# A helical minibinder against a BON domain

The site on this BON domain-containing protein from Gammaproteobacteria poses a mixed chemical problem. Its helices expose alanines and leucines, which offer nonpolar surface, while the acidic and polar side chains around them need either water or a hydrogen-bonding partner. An 85-residue minibinder has to accommodate both.

Target sequence: MNINQDVTTALLADNELKHFDITAVSTKGDLRLTGEVDNQSQINQALLLAEAVTGVKTIHNELTVKR

Starting binder sequence: MSVEEEFEELVEELREELDELEEEVEELGSPESERKVRRAKSNFEGFAEIYETMKKKGASPSELRHGMRVMRRFIRFGIRRIRAQ

Predicted complex (target, then binder):
Amino acid sequence: MNINQDVTTALLADNELKHFDITAVSTKGDLRLTGEVDNQSQINQALLLAEAVTGVKTIHNELTVKR
Amino acid sequence: MSVEEEFEELVEELREELDELEEEVEELGSPESERKVRRAKSNFEGFAEIYETMKKKGASPSELRHGMRVMRRFIRFGIRRIRAQ
Repeated sequence: MNINQDVTTALLADNELKHFDITAVSTKGDLRLTGEVDNQSQINQALLLAEAVTGVKTIHNELTVKR
Repeated sequence: MSVEEEFEELVEELREELDELEEEVEELGSPESERKVRRAKSNFEGFAEIYETMKKKGASPSELRHGMRVMRRFIRFGIRRIRAQ
């Protein structure tokens, strides 16, 4: 089971989010998302996608909106 | 059943579920829900593209089946969220 890969796959399947360099790193189900996106809606979508991945227990949102 | 046959069944199953959801959402007349269904359908196509790319690159049957499990869970989770609105 590879939570990092599964989150990355889900992000790549999203036509909008696939264009951002979002990094997903997990340890024991504790997932950290980092990267820059264009707006808050994109952050919200990335969090929802990560929530769907088996094994994700806690999500630390470190995504920021590029100004 | 072969991996390819499993994938074809998965795609038809998910397409049918998304079409049903689309009909439900259209009856409600909620622009926000309709937008979410369009994004879910786009994600479904994105997963199918990723699967085909993995296959072309020589992914093992085990890797392809894992990709199918991720796809199924992801799309169904999205459907459930849209229905719960």

All structures here are predicted, and every binding outcome is computed from them rather than measured.

The binder initially meets the target with helices 2 and 3. On helix 2, Arg39 and Asn43 face the target's acidic stretch from Asp14 to Glu16, while Phe47 and Ile50 lie against its Thr9 to Ala13 segment. Helix 3 runs from target Asp6, met by His66 and Val70, to target Leu48, met by Arg81. Every edit is in the binder, and each mutant is compared with the parent sequence, meaning the best design so far.

## The target-facing side of helix 3

With asparagine in place of His66 and glutamate in place of Arg73, the complex shows impaired predicted binding. His66 hydrogen-bonds to target Asp6 and packs against it, whereas the shorter asparagine only grazes it. Glu73 keeps the hydrogen bond to target Thr54 but brings negative charge toward an acidic surface. Elsewhere, binder Arg69 gains a salt bridge with Asp6, and binder Asn43 loses its hydrogen bond to target Asp14. Either edit could be responsible, and neither is kept.

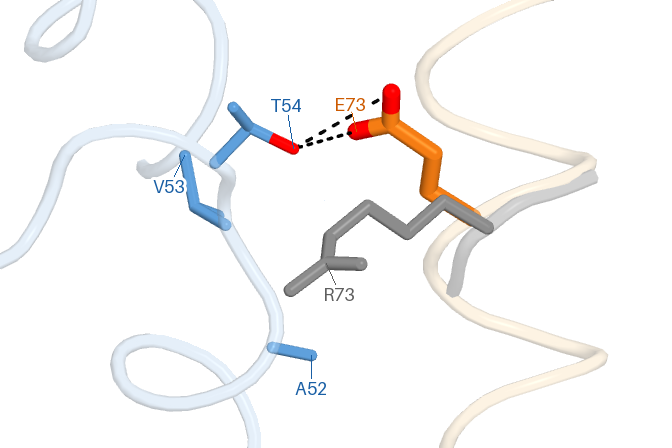
Glutamate in place of Arg73 near target Ala52, Val53 and Thr54, with the old side chain gray, the new one orange and target residues blue. Dashes in these pictures mark polar contacts in a single prediction; only those that persist from model to model count as bonds in the text.

Tyrosine in place of Phe77, together with lysine in place of Arg81, is a probable improvement in the model. Phe77 touches only target Ala52. Tyr77 also packs against Leu48 and Glu51 and hydrogen-bonds to the latter, a natural arrangement where nonpolar surface borders a carboxylate. Lys81 rests on Leu48 as the arginine does. The new contacts belong to the tyrosine, but the edits are not tested separately. Both enter the parent sequence.

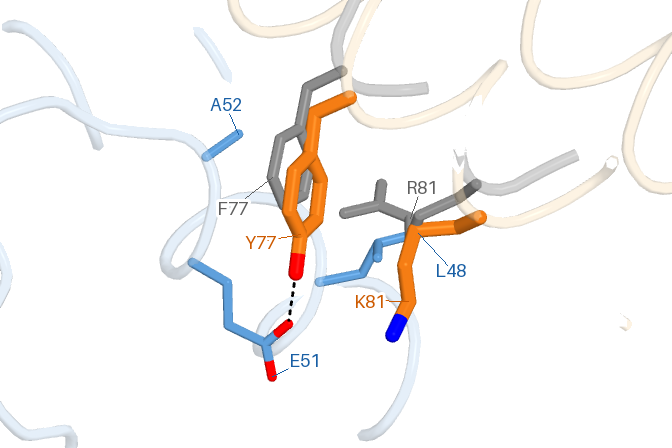
Tyrosine in place of Phe77 and lysine in place of Arg81, with target Leu48, Glu51 and Ala52.

Carrying tyrosine in place of Phe74, the binder is expected to attach less firmly. The ring still packs on target Leu49 and Ala52, and it adds contact with Val53 and a hydrogen bond to Gln45. However, binder Arg73 trades its hydrogen bonds to Thr54 and the Ala52 backbone for one to the Val53 backbone, and binder Phe47 loses target Thr9. Accommodating the hydroxyl may disturb the surrounding fit. Phe74 stays.

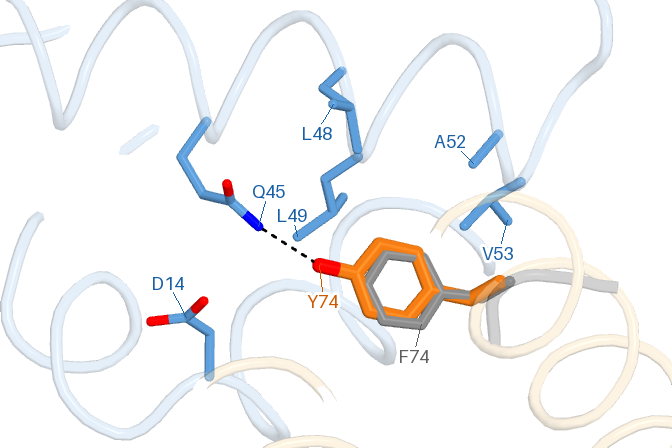
Tyrosine in place of Phe74, with target Gln45, Leu49, Ala52 and Val53.

## Arginines and aromatic rings across both helices

The mutant with leucine in place of Arg39 and phenylalanine in place of Arg73 is predicted to be far looser than the parent sequence. Arg39 forms salt bridges with target Asp14 and Glu16, and Arg73 hydrogen-bonds to target Thr54 and the Ala52 backbone. Neither nonpolar replacement can make such interactions. The model finds no reliable placement for this binder, so its new contacts are unknown, and the pair is dropped.

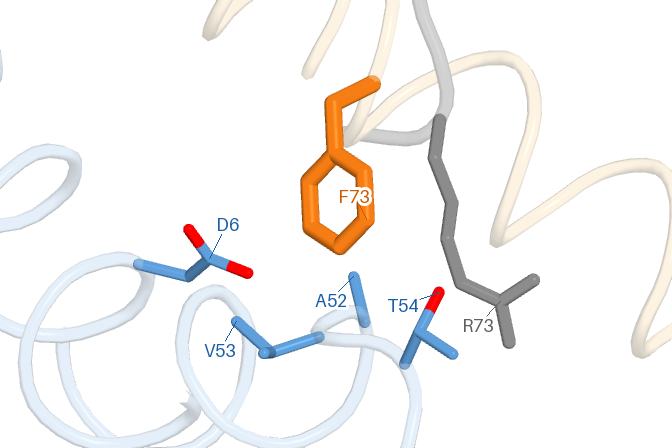
Phenylalanine in place of Arg73, with target Ala52, Val53 and Thr54.

With asparagine in place of Arg73 and proline in place of Tyr77, computed affinity decreases sharply. The binder settles in a different orientation, where Asn73 touches target Ala13 instead of Ala52 and Thr54. Pro77 makes no lasting contact, giving up the tyrosine's hold on target Leu48, Glu51 and Ala52. Proline also lacks the backbone hydrogen that a helix needs, so it may distort helix 3. Both edits are discarded.

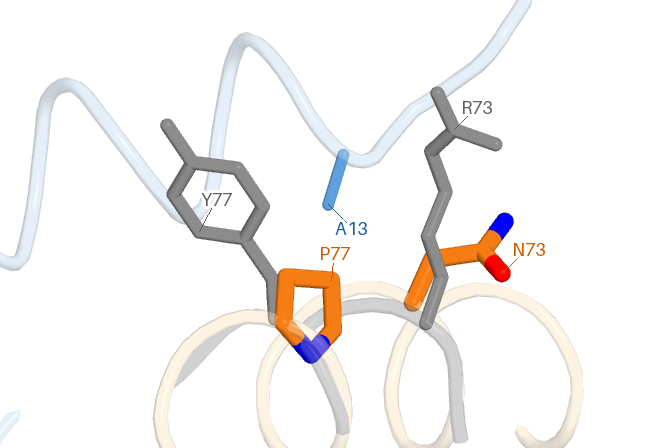
Asparagine in place of Arg73 and proline in place of Tyr77, with target Ala13 drawn and the old binder laid onto the new pose.

Modeled next is leucine in place of Phe47 with glutamate in place of Tyr77, which appears to impair binding severely. In the parent sequence, Phe47 covers target Thr9, Ala10 and Ala13, and Tyr77 bonds to target Glu51. Leucine offers less surface, and glutamate would put like charges side by side. These explanations remain inferences, since no dependable complex emerges. The parent sequence stands.

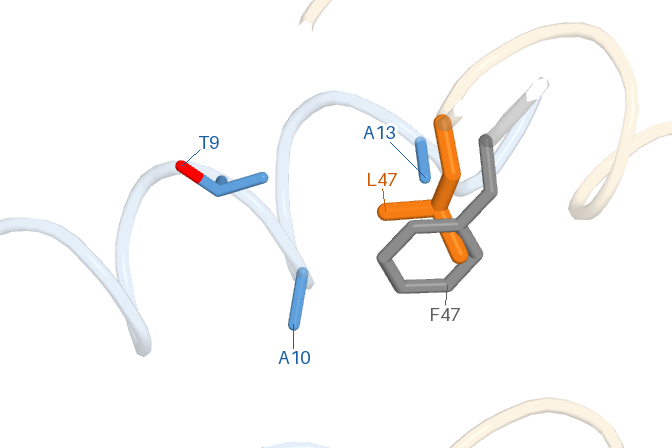
Leucine in place of Phe47, with target Thr9, Ala10 and Ala13.

With histidine in place of Arg39 and glutamate in place of Phe47, the complex shows greatly impaired predicted binding. Again the binder cannot be positioned with confidence. Histidine is shorter than arginine and mostly neutral, a poor substitute for bridging target Asp14 and Glu16. Glutamate would set a charge against the methyl groups of target Ala10 and Ala13. Neither edit is retained.

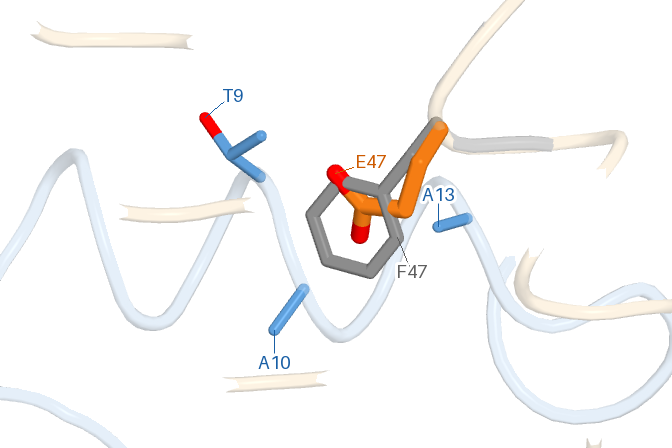
Glutamate in place of Phe47 near target Thr9, Ala10 and Ala13, with the mutant laid onto the earlier design's pose.

## Around the target's alanine patches

Valine in place of Asn43, together with leucine in place of Val70, is a probable improvement by computation. Val43 packs against target Asp14 where asparagine makes a hydrogen bond, and Leu70 extends the contact with target Asp6 to include Thr9. Binder Phe74 picks up target Val53, while binder Phe47 loses Thr9 and His66 stops packing on Asp6. Even polar residues have carbon atoms to pack against, which may explain the gain, although the credit cannot be divided. Both edits join the parent sequence.

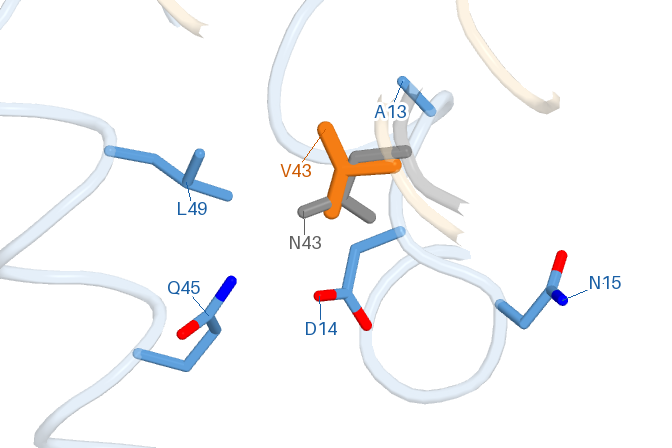
Valine in place of Asn43, with target Ala13, Asp14 and Asn15.

Carrying tyrosine in place of Phe74 on this updated background, the binder is expected to attach much less firmly. The tyrosine again hydrogen-bonds to target Gln45. It keeps Leu49 and Ala52 but exchanges Ala10 and Val53 for Leu48, while binder His66 gains contact with target Met1. The hydrogen bond apparently does not repay the cost of fitting a longer, more polar side chain here. The edit is dropped.

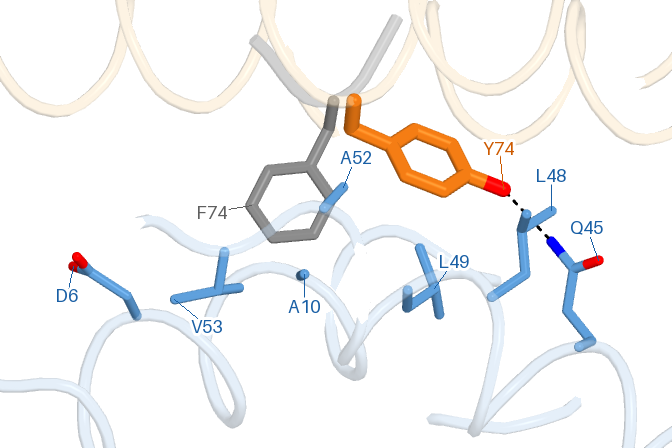
Tyrosine in place of Phe74, with target Ala10, Gln45, Leu48, Leu49, Ala52 and Val53.

The mutant with leucine in place of Phe47 alone is predicted to be far looser than the parent sequence. Phenylalanine spans target Ala10 and Ala13, whereas leucine touches only Ala13. A flat ring probably covers these small side chains in a way that a branched chain cannot. Phe47 is kept.

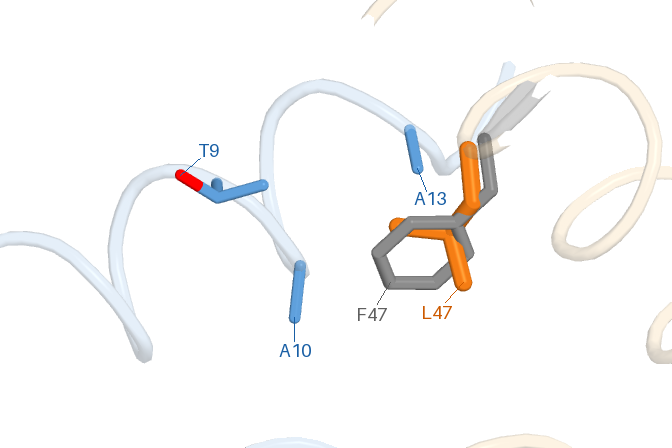
Leucine in place of Phe47 as a single edit, with target Thr9, Ala10 and Ala13.

With tryptophan in place of Phe47, computed affinity decreases steeply. The larger ring retains target Ala10 and Ala13 and adds Thr9, so the contacts do not explain the loss. Together with the leucine result, this suggests a space closely matched to phenylalanine in size and shape. The parent sequence is unchanged.

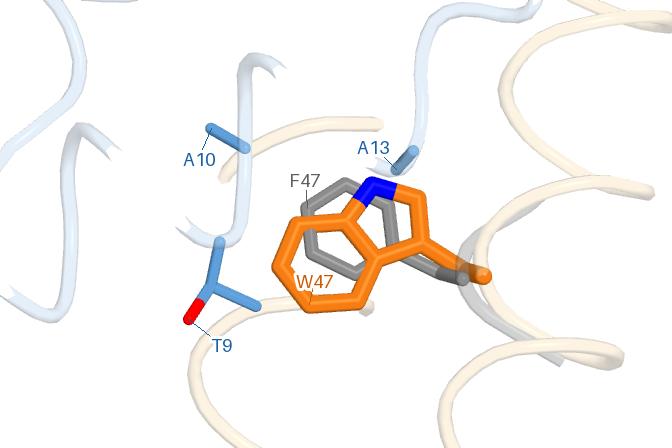
Tryptophan in place of Phe47, with target Thr9, Ala10 and Ala13.

Isoleucine in place of Phe47, modeled with methionine in place of Phe74, appears to impair binding heavily. The two rings together cover target Ala10, Ala13, Leu49, Ala52 and Val53, and the mutant yields no trustworthy binding geometry. Losing Phe47 is a plausible cause given the single edits there, but methionine's own effect is unknown. Neither is carried forward.

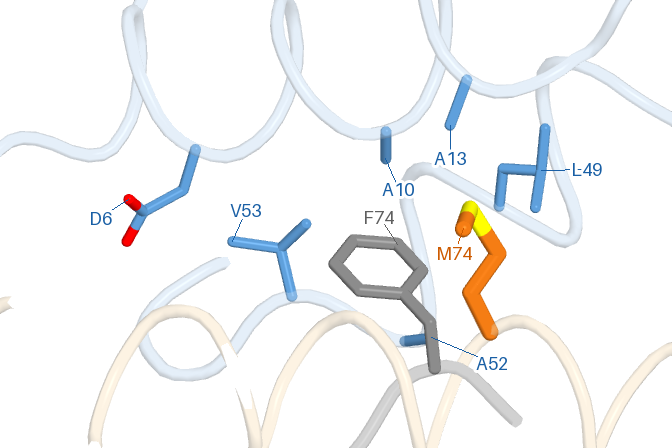
Methionine in place of Phe74, with target Ala10, Leu49, Ala52 and Val53.

With arginine in place of Glu32 and tyrosine in place of Phe74, the complex shows strongly impaired predicted binding. Position 32, on helix 2, has no persistent target contact with either residue. Tyr74 keeps the phenylalanine's packing partners and hydrogen-bonds to the target's Leu49 backbone, while binder His66 regains packing on target Asp6. The contacts leave the loss unexplained, though it agrees with the earlier Tyr74 mutants. The pair is set aside.

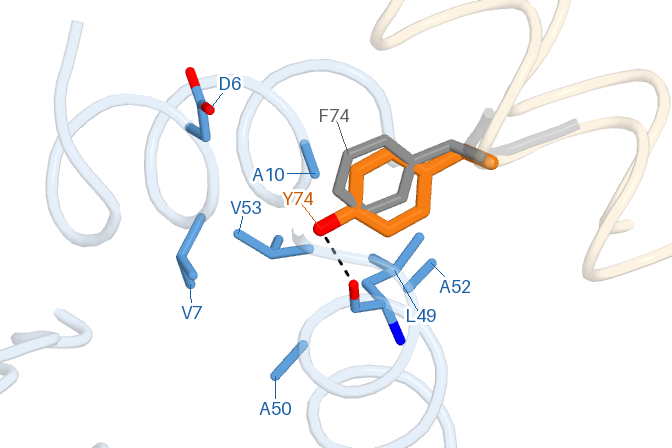
Tyrosine in place of Phe74, with target Ala10, Leu49, Ala52 and Val53.

## Helix 2 and the acidic stretch

Glutamine in place of Arg39 is a probable impairment, and the model makes it a large one. The salt bridges to target Asp14 and Glu16 disappear, and the packing on target Gln45 dwindles to a faint touch. Since glutamine remains polar, this single edit suggests that arginine's charge and reach are what matter. Arg39 stays.

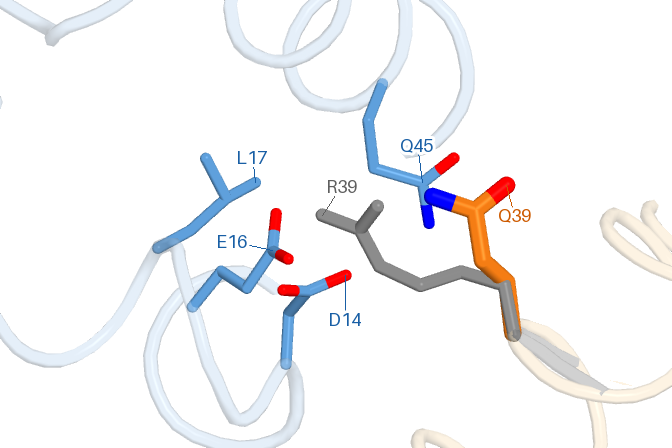
Glutamine in place of Arg39, with target Asp14, Glu16 and Gln45.

Carrying arginine in place of Ser42 and histidine in place of Phe47, the binder is expected to attach far less firmly. In the parent sequence, Ser42 hydrogen-bonds to target Asn15. Arginine may be too bulky there, and histidine offers a smaller, polar ring to target Ala10 and Ala13. The predicted placement is too uncertain to check either idea, and both edits are dropped.

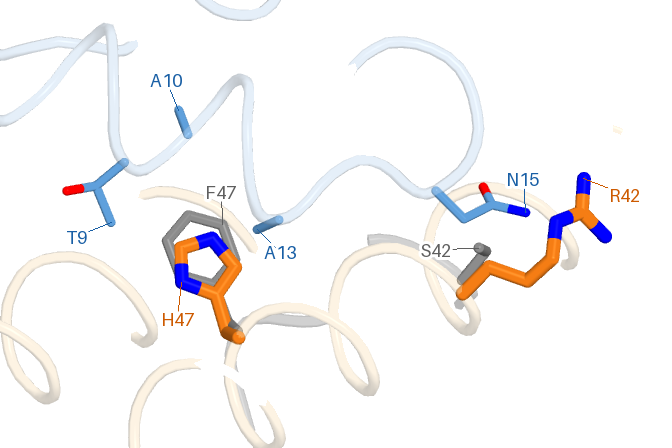
Arginine in place of Ser42 and histidine in place of Phe47, with target Thr9, Ala10, Ala13 and Asn15.

## Helix 3 along Asp6 and Ala52

The mutant with isoleucine in place of Leu70 is predicted to be tighter than the parent sequence. Both isomers pack on target Asp6 and Thr9, so the contacts do not account for the difference. Branching closer to the backbone may simply fit this surface better. Ile70 enters the parent sequence.

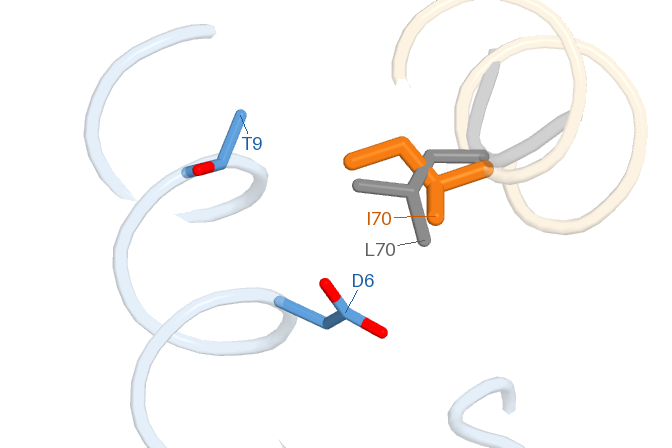
Isoleucine in place of Leu70, with target Asp6 and Thr9.

With serine in place of Val11 and asparagine in place of His66, computed affinity decreases substantially. Asn66 loses the hydrogen bond to target Asp6, and binder Arg69 again forms a salt bridge there. Binder Arg39 stops packing on target Glu16, and binder Ile50 loses target Thr9. Position 11, on helix 1, has no regular target contact before or after, but serine could weaken the binder's own fold. The causes cannot be separated, and neither edit is kept.

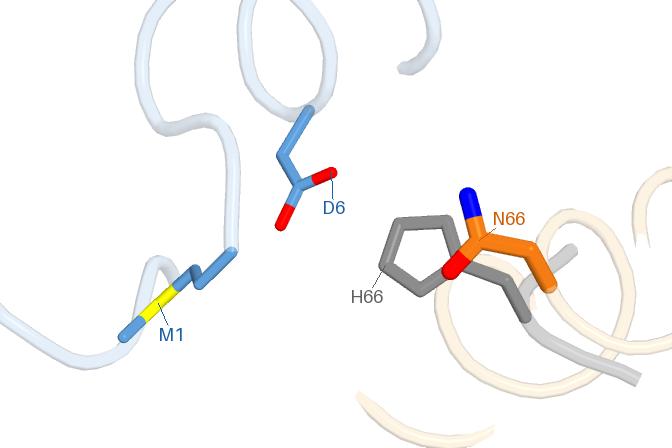
Asparagine in place of His66, with target Met1 and Asp6.

Valine in place of Phe74, once modeled, appears to enhance binding. Valine touches only target Ala52, giving up Ala10, Leu49 and Val53, while binder His66 recovers its packing on target Asp6. The lost contacts would suggest the opposite result. One inference, consistent with the tyrosine mutants, is that this position is crowded and a small side chain lets the helix settle. Val74 is kept.

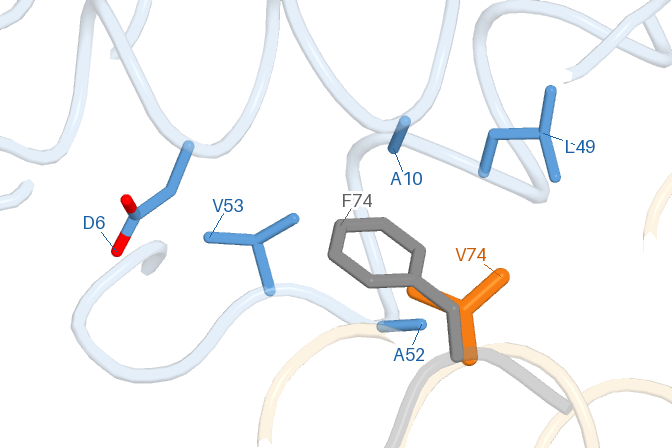
Valine in place of Phe74, with target Ala10, Leu49, Ala52 and Val53.

## The resulting interface

The best design overall differs from the start at Val43, Ile70, Val74, Tyr77 and Lys81. It is predicted to bind far better than the starting binder, and its interface is modeled with confidence.

Final binder sequence: MSVEEEFEELVEELREELDELEEEVEELGSPESERKVRRAKSVFEGFAEIYETMKKKGASPSELRHGMRIMRRVIRYGIRKIRAQ

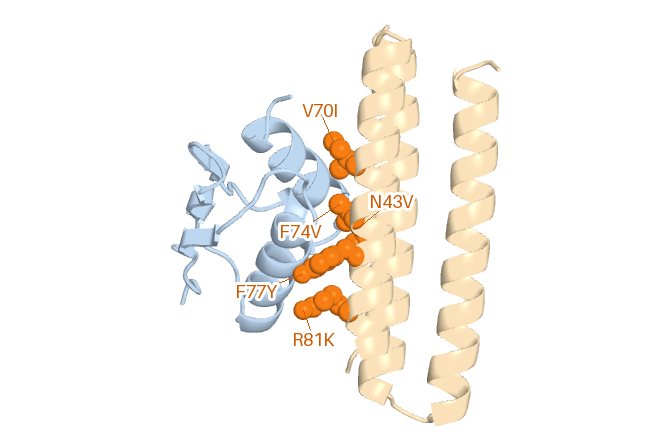
The whole final complex, with the target pale blue, the binder pale orange and the side chains that differ from the start as orange spheres.

On helix 2, the predictions favor a long, positive side chain at position 39, where arginine bridges target Asp14 and Glu16. They also favor phenylalanine at 47 over target Ala10 and Ala13, with both leucine and tryptophan faring much worse. Ser42 bonds to target Asn15, Val43 packs on Asp14, and the unvaried Ile50 covers Thr9, Leu12 and Ala13.

On helix 3, they favor branched nonpolar residues: isoleucine at 70 against target Asp6 and the smaller valine at 74 against Ala52. Tyr77 supplies packing and a hydrogen bond to target Glu51, with Lys81 beside it on Leu48. His66 and Arg73 are worth keeping as partners for target Asp6 and Thr54, although the evidence for these four positions comes only from paired edits.

The predictions argue against removing the charge at 39, replacing Phe47 or putting tyrosine at 74, and more tentatively against proline or added acidic residues on the binding face. On this target they reward side chains of fitting size and polarity, even where an alternative makes more contacts.